Interviewer: The target is an ABM domain-containing protein from Exiguobacterium, or possibly one domain of it: MSYGLIGKLTAVPGERETLLAILLEAATAMEREPTCTAYRVNVSLDDESIVVYEVWESIEAHQQSLSLETTQTLIGKARPILANIERLAVFEPRDGH

The starting design is a 93-residue minibinder: DFEFEEEDSEEEIEKFEEIVYKLAENNPFALFFLFWDVAEQGDERLVKILIEVIVEKLDEDEYKEIMEDFKKVADKGNYYASRKIVEKAIKKR

Computed backbone of the complex, before any changes:
């Protein structure tokens, strides 16, 4: 069952562009992951946060992705500059544009 | 068949536990994201395994940080059972 999630990440003041660069690097790396069917990085229009939309082939695929070297590198770079992180939604994609 | 179901459950638990130990050794902060997934699944066995490994592997500062984050996740997502397990673990410390 496909597993979708939307996360909201907020960097400490002054570090949003650094966090954005890190997340865009992650999105590029996820293009090589066959179990990741979407990884979209979005700059919020409402505040200084960044919104990430992800779709994985299964929840287990997402759990496995946390062990990837690329994911561990992403987390290691992002953690020192993260002020907040939330999960806005989880969902099962059904189809559409 | 009940035996078939038990075997599937044991295999799922072993795979999950392997991921938890790997993250605990390499990047404990990633356990925060794993907790979101298992709280969403609502399987108390997986939540308990995660907490047991955290107690075993993380030092006091790492433990406090991640357990506080787990509580926030459980509260925000309205994951009542997971919240109770987390709160109980925090009180033991």

Where do they meet?

Designer: All structures and binding effects here are computed, not measured. The target offers a helical face, including Gln63, Leu66, Gln72, Ile75 and Arg79, beside a strand running through Ile85, Glu86 and Arg87. The binder's helix 2 spans both, flanked by helices 1 and 4.

Interviewer: The first trial makes the binder mutations Asn26→Gln and Ala30→Ser. What happens?

Designer: The pair is a predicted gain and becomes the running best. Both old residues only graze the target. Gln26, in helix 1, reaches farther and hydrogen-bonds to the backbone of target Ser67, while Ser30, in helix 2, bonds to target Gln72. Either could be responsible.

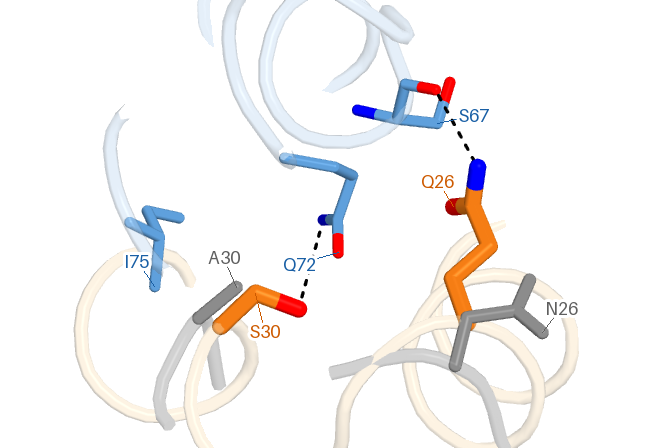
Asn26→Gln and Ala30→Ser, with old side chains gray, new ones orange, and target Ser67, Gln72 and Ile75 blue. Dashes in these pictures mark polar contacts in a single prediction; the discussion ignores those that don't recur across predictions.

Interviewer: What about Phe33→Met, in helix 2?

Designer: It is computed to be unfavorable, so Phe33 stays. The ring rests against target Leu66, Ile75 and Ile85, whereas methionine keeps only Ile75. A slim, flexible chain probably covers this hydrophobic patch less well.

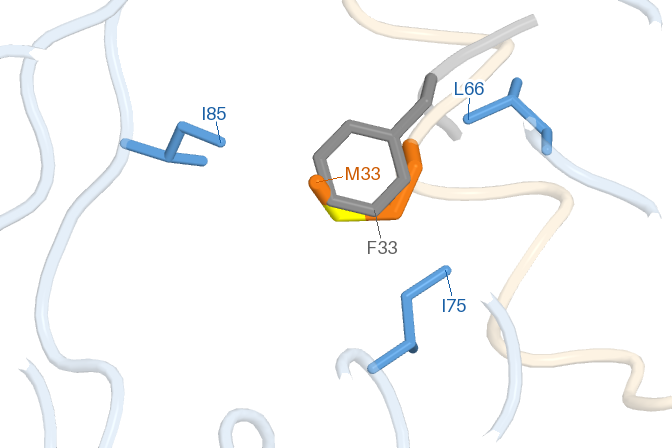
Phe33→Met with target Leu66, Ile75 and Ile85.

Interviewer: And Phe32→Leu, Asp69→Arg and Gly77→Asn together?

Designer: That design is more likely to bind, by the model, and all three carry forward. Leu32 touches target Ile85 as phenylalanine did. In helix 4, two previously unengaged positions find the target's backbone: Arg69 hydrogen-bonds to Arg79 and Leu82, and Asn77 to Ile85 and Arg87. These bonds plausibly help, but packing also shifts elsewhere, and no mutation is isolated.

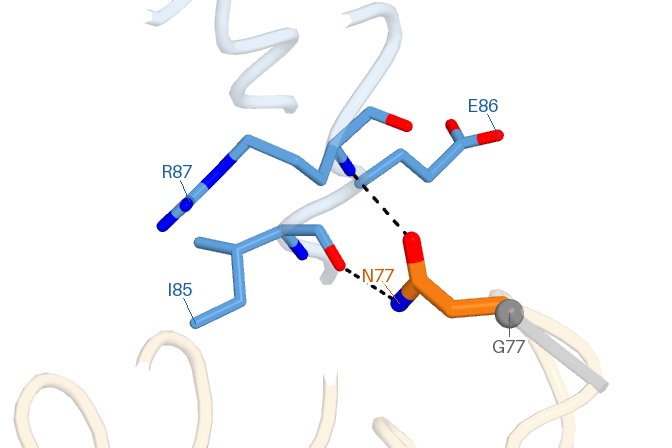
Gly77→Asn with target Ile85, Glu86 and Arg87, the old binder laid onto the new pose.

Interviewer: How does Lys76→Ile fare, also in helix 4?

Designer: It is predicted to be advantageous and joins the running best. Lysine lies against target Glu86, while isoleucine meets target Asn84. Elsewhere, binder Lys15 gains a salt bridge to target Glu60, so the benefit may be partly indirect.

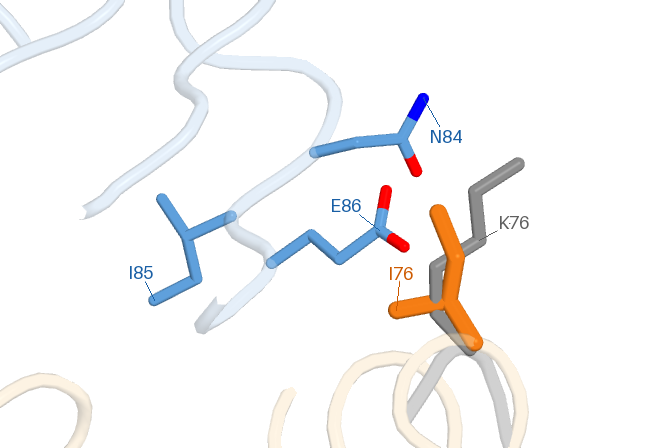
Lys76→Ile with target Asn84, Ile85 and Glu86.

Interviewer: What does Trp36→Val do in helix 2?

Designer: It is predicted to be tolerated, with little change, and the running best keeps tryptophan. Valine gives up target Gly7, Leu9 and Glu86 but holds Ile85 and Arg87, suggesting that the large ring's extra reach is dispensable.

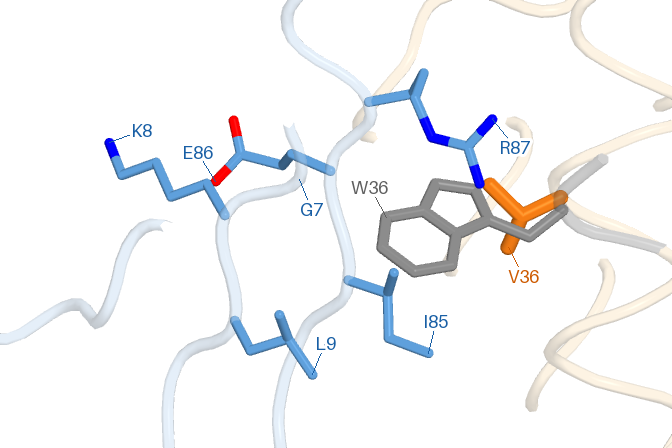
Trp36→Val with target Gly7, Leu9, Ile85, Glu86 and Arg87.

Interviewer: And Ser30→Leu, Phe33→Val and Leu34→Ile?

Designer: They bring a large predicted loss and are dropped. Leu30 touches target Leu66 and Ile75 but cannot make serine's hydrogen bond to Gln72. Val33 keeps target Leu66 while losing Ile75, Leu82 and Ile85. Ile34 has the same partners as leucine. The missing ring and bond are likely causes, though their shares are unknown.

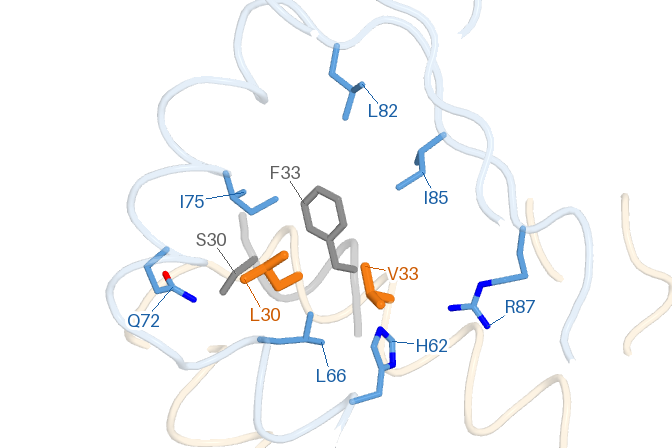
Phe33→Val and Ser30→Leu with target Leu66, Gln72, Ile75, Leu82 and Ile85.

Interviewer: What about Leu34→Lys alone?

Designer: The model makes this design less likely to bind, so leucine remains. Leu34 sits against target Gln63 and Leu66, and lysine retains only Leu66. Helix 1 also loses contacts, including the Lys15 salt bridge. A charge probably sits poorly beside the target's leucine.

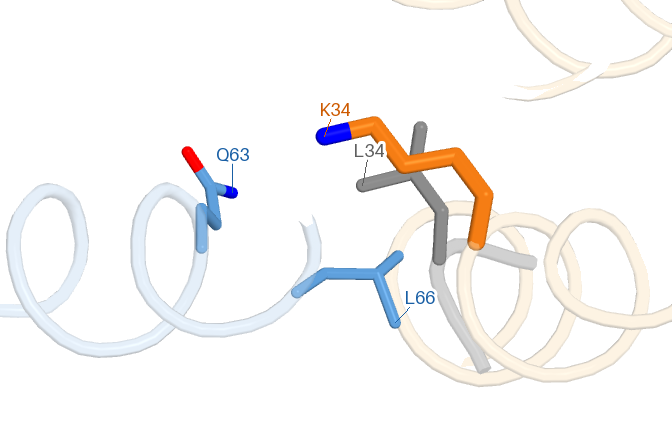
Leu34→Lys with target Gln63 and Leu66.

Interviewer: How do Trp36→Arg and Arg69→Lys turn out?

Designer: The pair is predicted to be damaging, and neither is kept. Arg36 still lies along the target strand but loses Gly7 and Leu9. Lys69, lacking arginine's forked hydrogen-bonding tip, lets go of the target backbone. Binder Asp37 also loses its bonds to target Tyr3 and His62. Since valine at 36 sheds Gly7 and Leu9 without evident cost, the missing hydrogen bonds seem the likelier explanation.

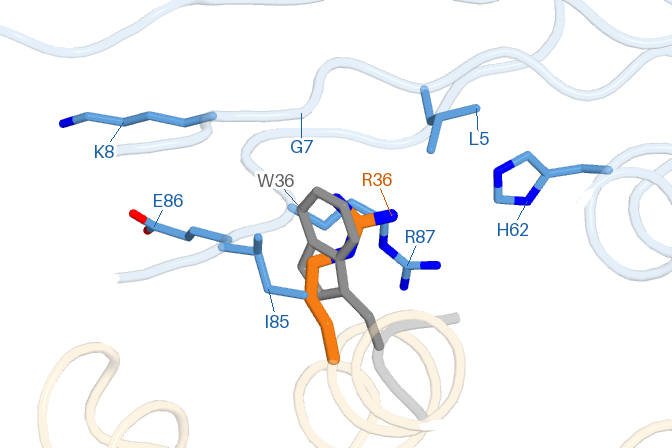
Trp36→Arg with target Gly7, His62, Ile85, Glu86 and Arg87.

Interviewer: What comes of Ile19→Leu, in helix 1?

Designer: This is computed to be favorable and enters the running best. Isoleucine contacts target Gln64, while leucine reaches Gln63 as well. Moving the branch farther from the backbone may improve the fit without adding bulk.

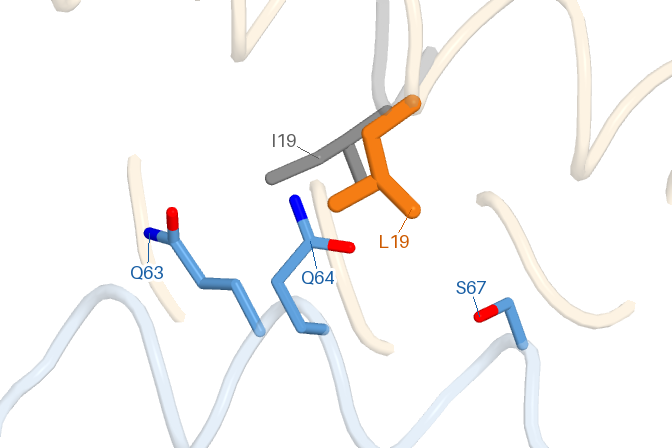
Ile19→Leu with target Gln63, Gln64 and Ser67.

Interviewer: And Phe29→Leu with Lys92→Leu?

Designer: The predicted loss is large, and both are discarded. In helix 2, Leu29 keeps the ring's partners, target Ile75 and Arg79, though other contacts slip, including binder Ser30 against Ile75. Position 92, in helix 5, has no lasting target contact either way. The contacts don't readily explain so large a drop.

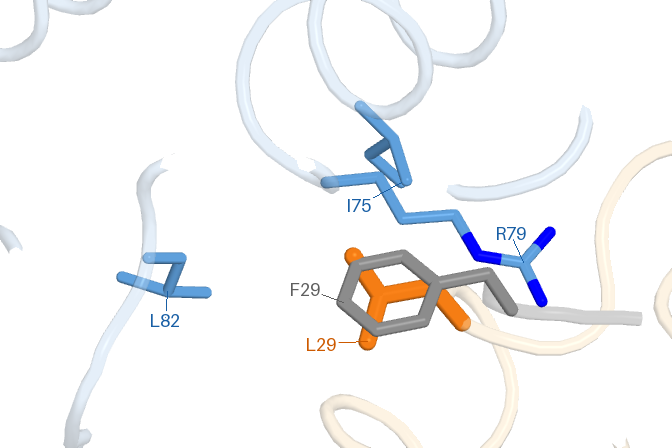
Phe29→Leu with target Ile75, Arg79 and Leu82.

Interviewer: What about Gln41→Met, in helix 2?

Designer: It is computed to be about neutral, so Gln41 stays. Both side chains lean on target Ile59, suggesting that the polar amide is not essential.

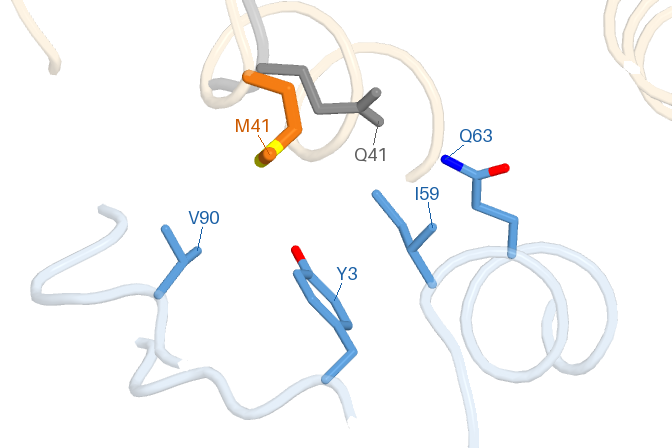
Gln41→Met with target Tyr3, Ile59, Gln63 and Val90.

Interviewer: What happens with Phe29→Leu by itself?

Designer: It is predicted to be damaging and is not kept. Leucine again touches target Ile75 and Arg79, and binder Ser30 again loses Ile75. The broader ring may support the local packing better. The drop is smaller than with Lys92→Leu included, hinting that the latter adds a cost.

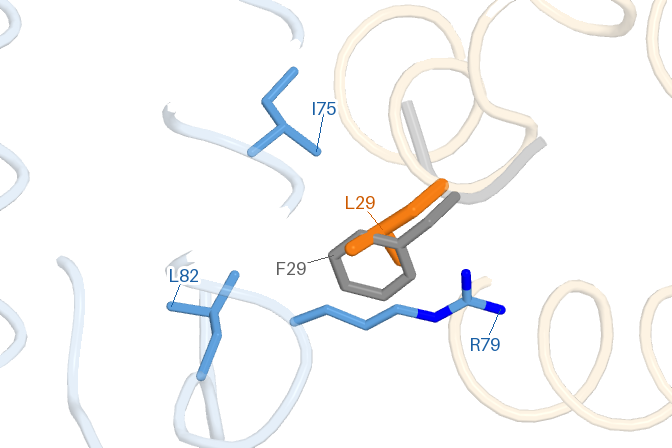
Phe29→Leu beside target Ile75, Arg79 and Leu82.

Interviewer: And Ile13→Leu, in helix 1?

Designer: That is a predicted loss, so Ile13 remains. Neither residue steadily touches the target. Binder Glu40 loses its packing against target Arg87, but the contacts offer no direct explanation.

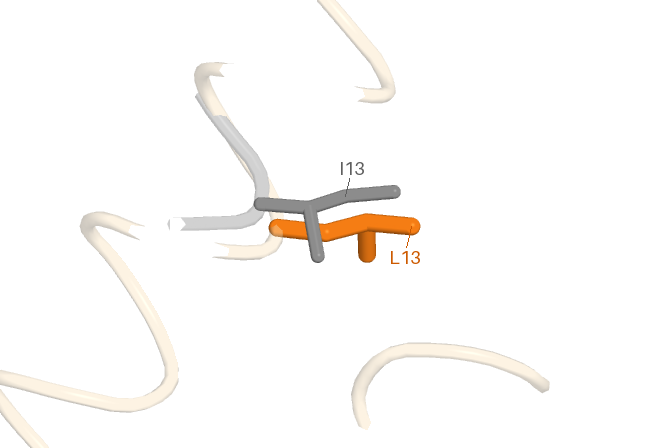
Ile13→Leu, with no target residue close enough to be drawn.

Interviewer: How does Asp37→His fare, in helix 2?

Designer: It is computed to be unfavorable, and aspartate is retained. Asp37 hydrogen-bonds to target Tyr3 and His62 and forms a salt bridge with Arg87. Histidine bonds to target His62 and Gln63 and touches Ile59, but forfeits Tyr3 and Arg87. Added packing apparently cannot replace a well-placed negative charge.

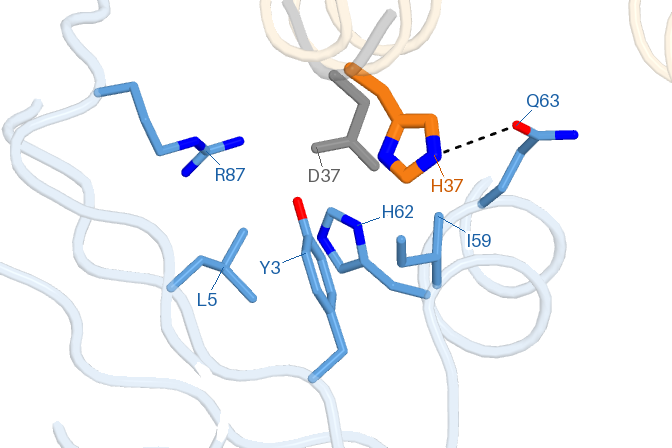
Asp37→His with target Tyr3, Ile59, His62, Gln63 and Arg87.

Interviewer: What about Phe29→Leu with Ala81→Arg and Ser82→Val?

Designer: This design is less likely to bind, by the model, and is set aside. Binder positions 81 and 82, in helix 5, make no stable target contact before or after. Leu29 keeps its partners while binder Ser30 loses target Ile75, much as with Phe29→Leu alone, so the additions show no sign of compensating.

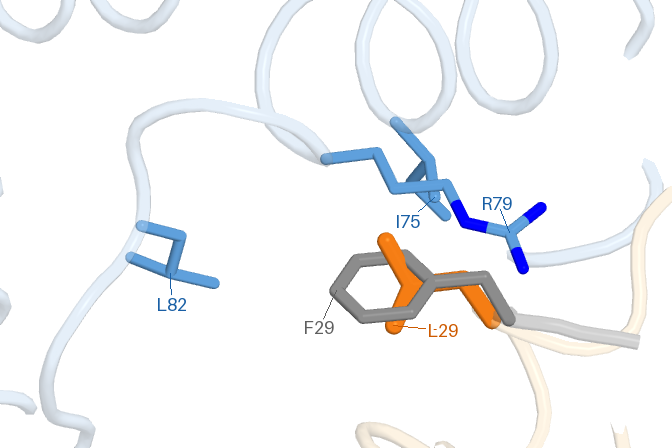
Phe29→Leu near target Ile75, Arg79 and Leu82.

Interviewer: And Glu65→Ala, in helix 4?

Designer: The prediction is essentially unchanged, and Glu65 stays. Alanine removes the salt bridge to target Arg79. That pairing may contribute little, as is common when water competes for the charges.

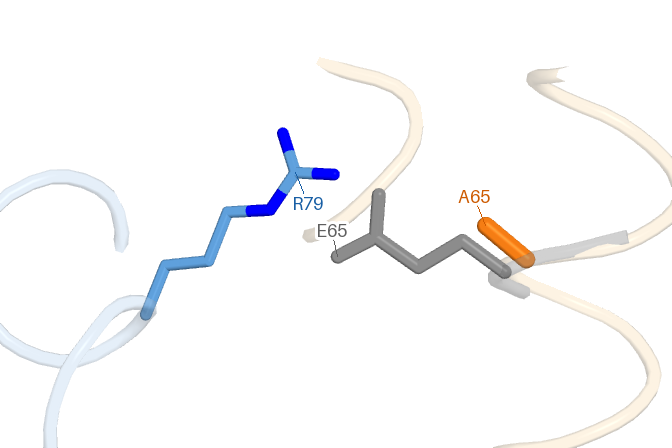
Glu65→Ala with target Arg79.

Interviewer: Which design is best overall?

Designer: The one carrying Ile19→Leu, Asn26→Gln, Ala30→Ser, Phe32→Leu, Asp69→Arg, Lys76→Ile and Gly77→Asn. By the model, it is far more likely to bind than the starting design, and its interface is predicted with confidence. Its sequence is: DFEFEEEDSEEEIEKFEELVYKLAEQNPFSLLFLFWDVAEQGDERLVKILIEVIVEKLDEDEYKEIMERFKKVADINNYYASRKIVEKAIKKR

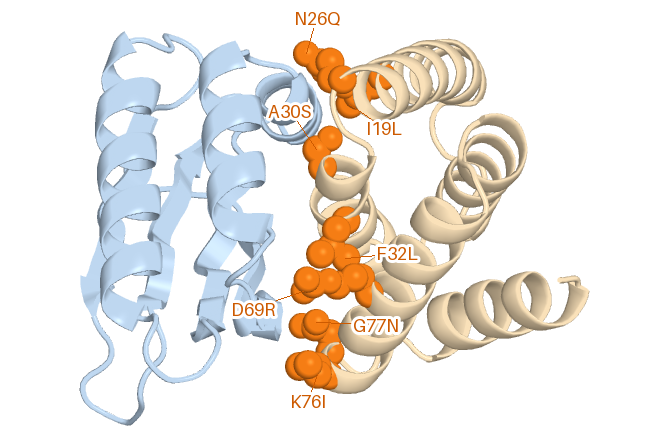
The whole final complex, with the target pale blue, the binder pale orange and side chains that differ from the start as orange spheres.

Interviewer: So what does this target want from a binder?

Designer: The predictions favor a hydrophobic center on helix 2, with aromatic rings at binder positions 29 and 33 and leucine at 34, covering the area around target Leu66 and Ile75. Beside it, they favor aspartate at 37, facing target Tyr3, His62 and Arg87. Leucine at binder position 19 and isoleucine at 76 each improve the prediction from the flanks.

They also favor designs with hydrogen bonds around that center, often to the target's backbone, from binder Gln26, Ser30, Arg69 and Asn77, although these residues arrive in groups. The binder tolerates valine at 36, methionine at 41 or alanine at 65.

The predictions argue against shrinking the rings at 29 and 33, putting lysine at 34, or trading the charge at 37 for histidine's bulk. As binder position 13 shows, even a conservative mutation away from the interface can carry a predicted cost.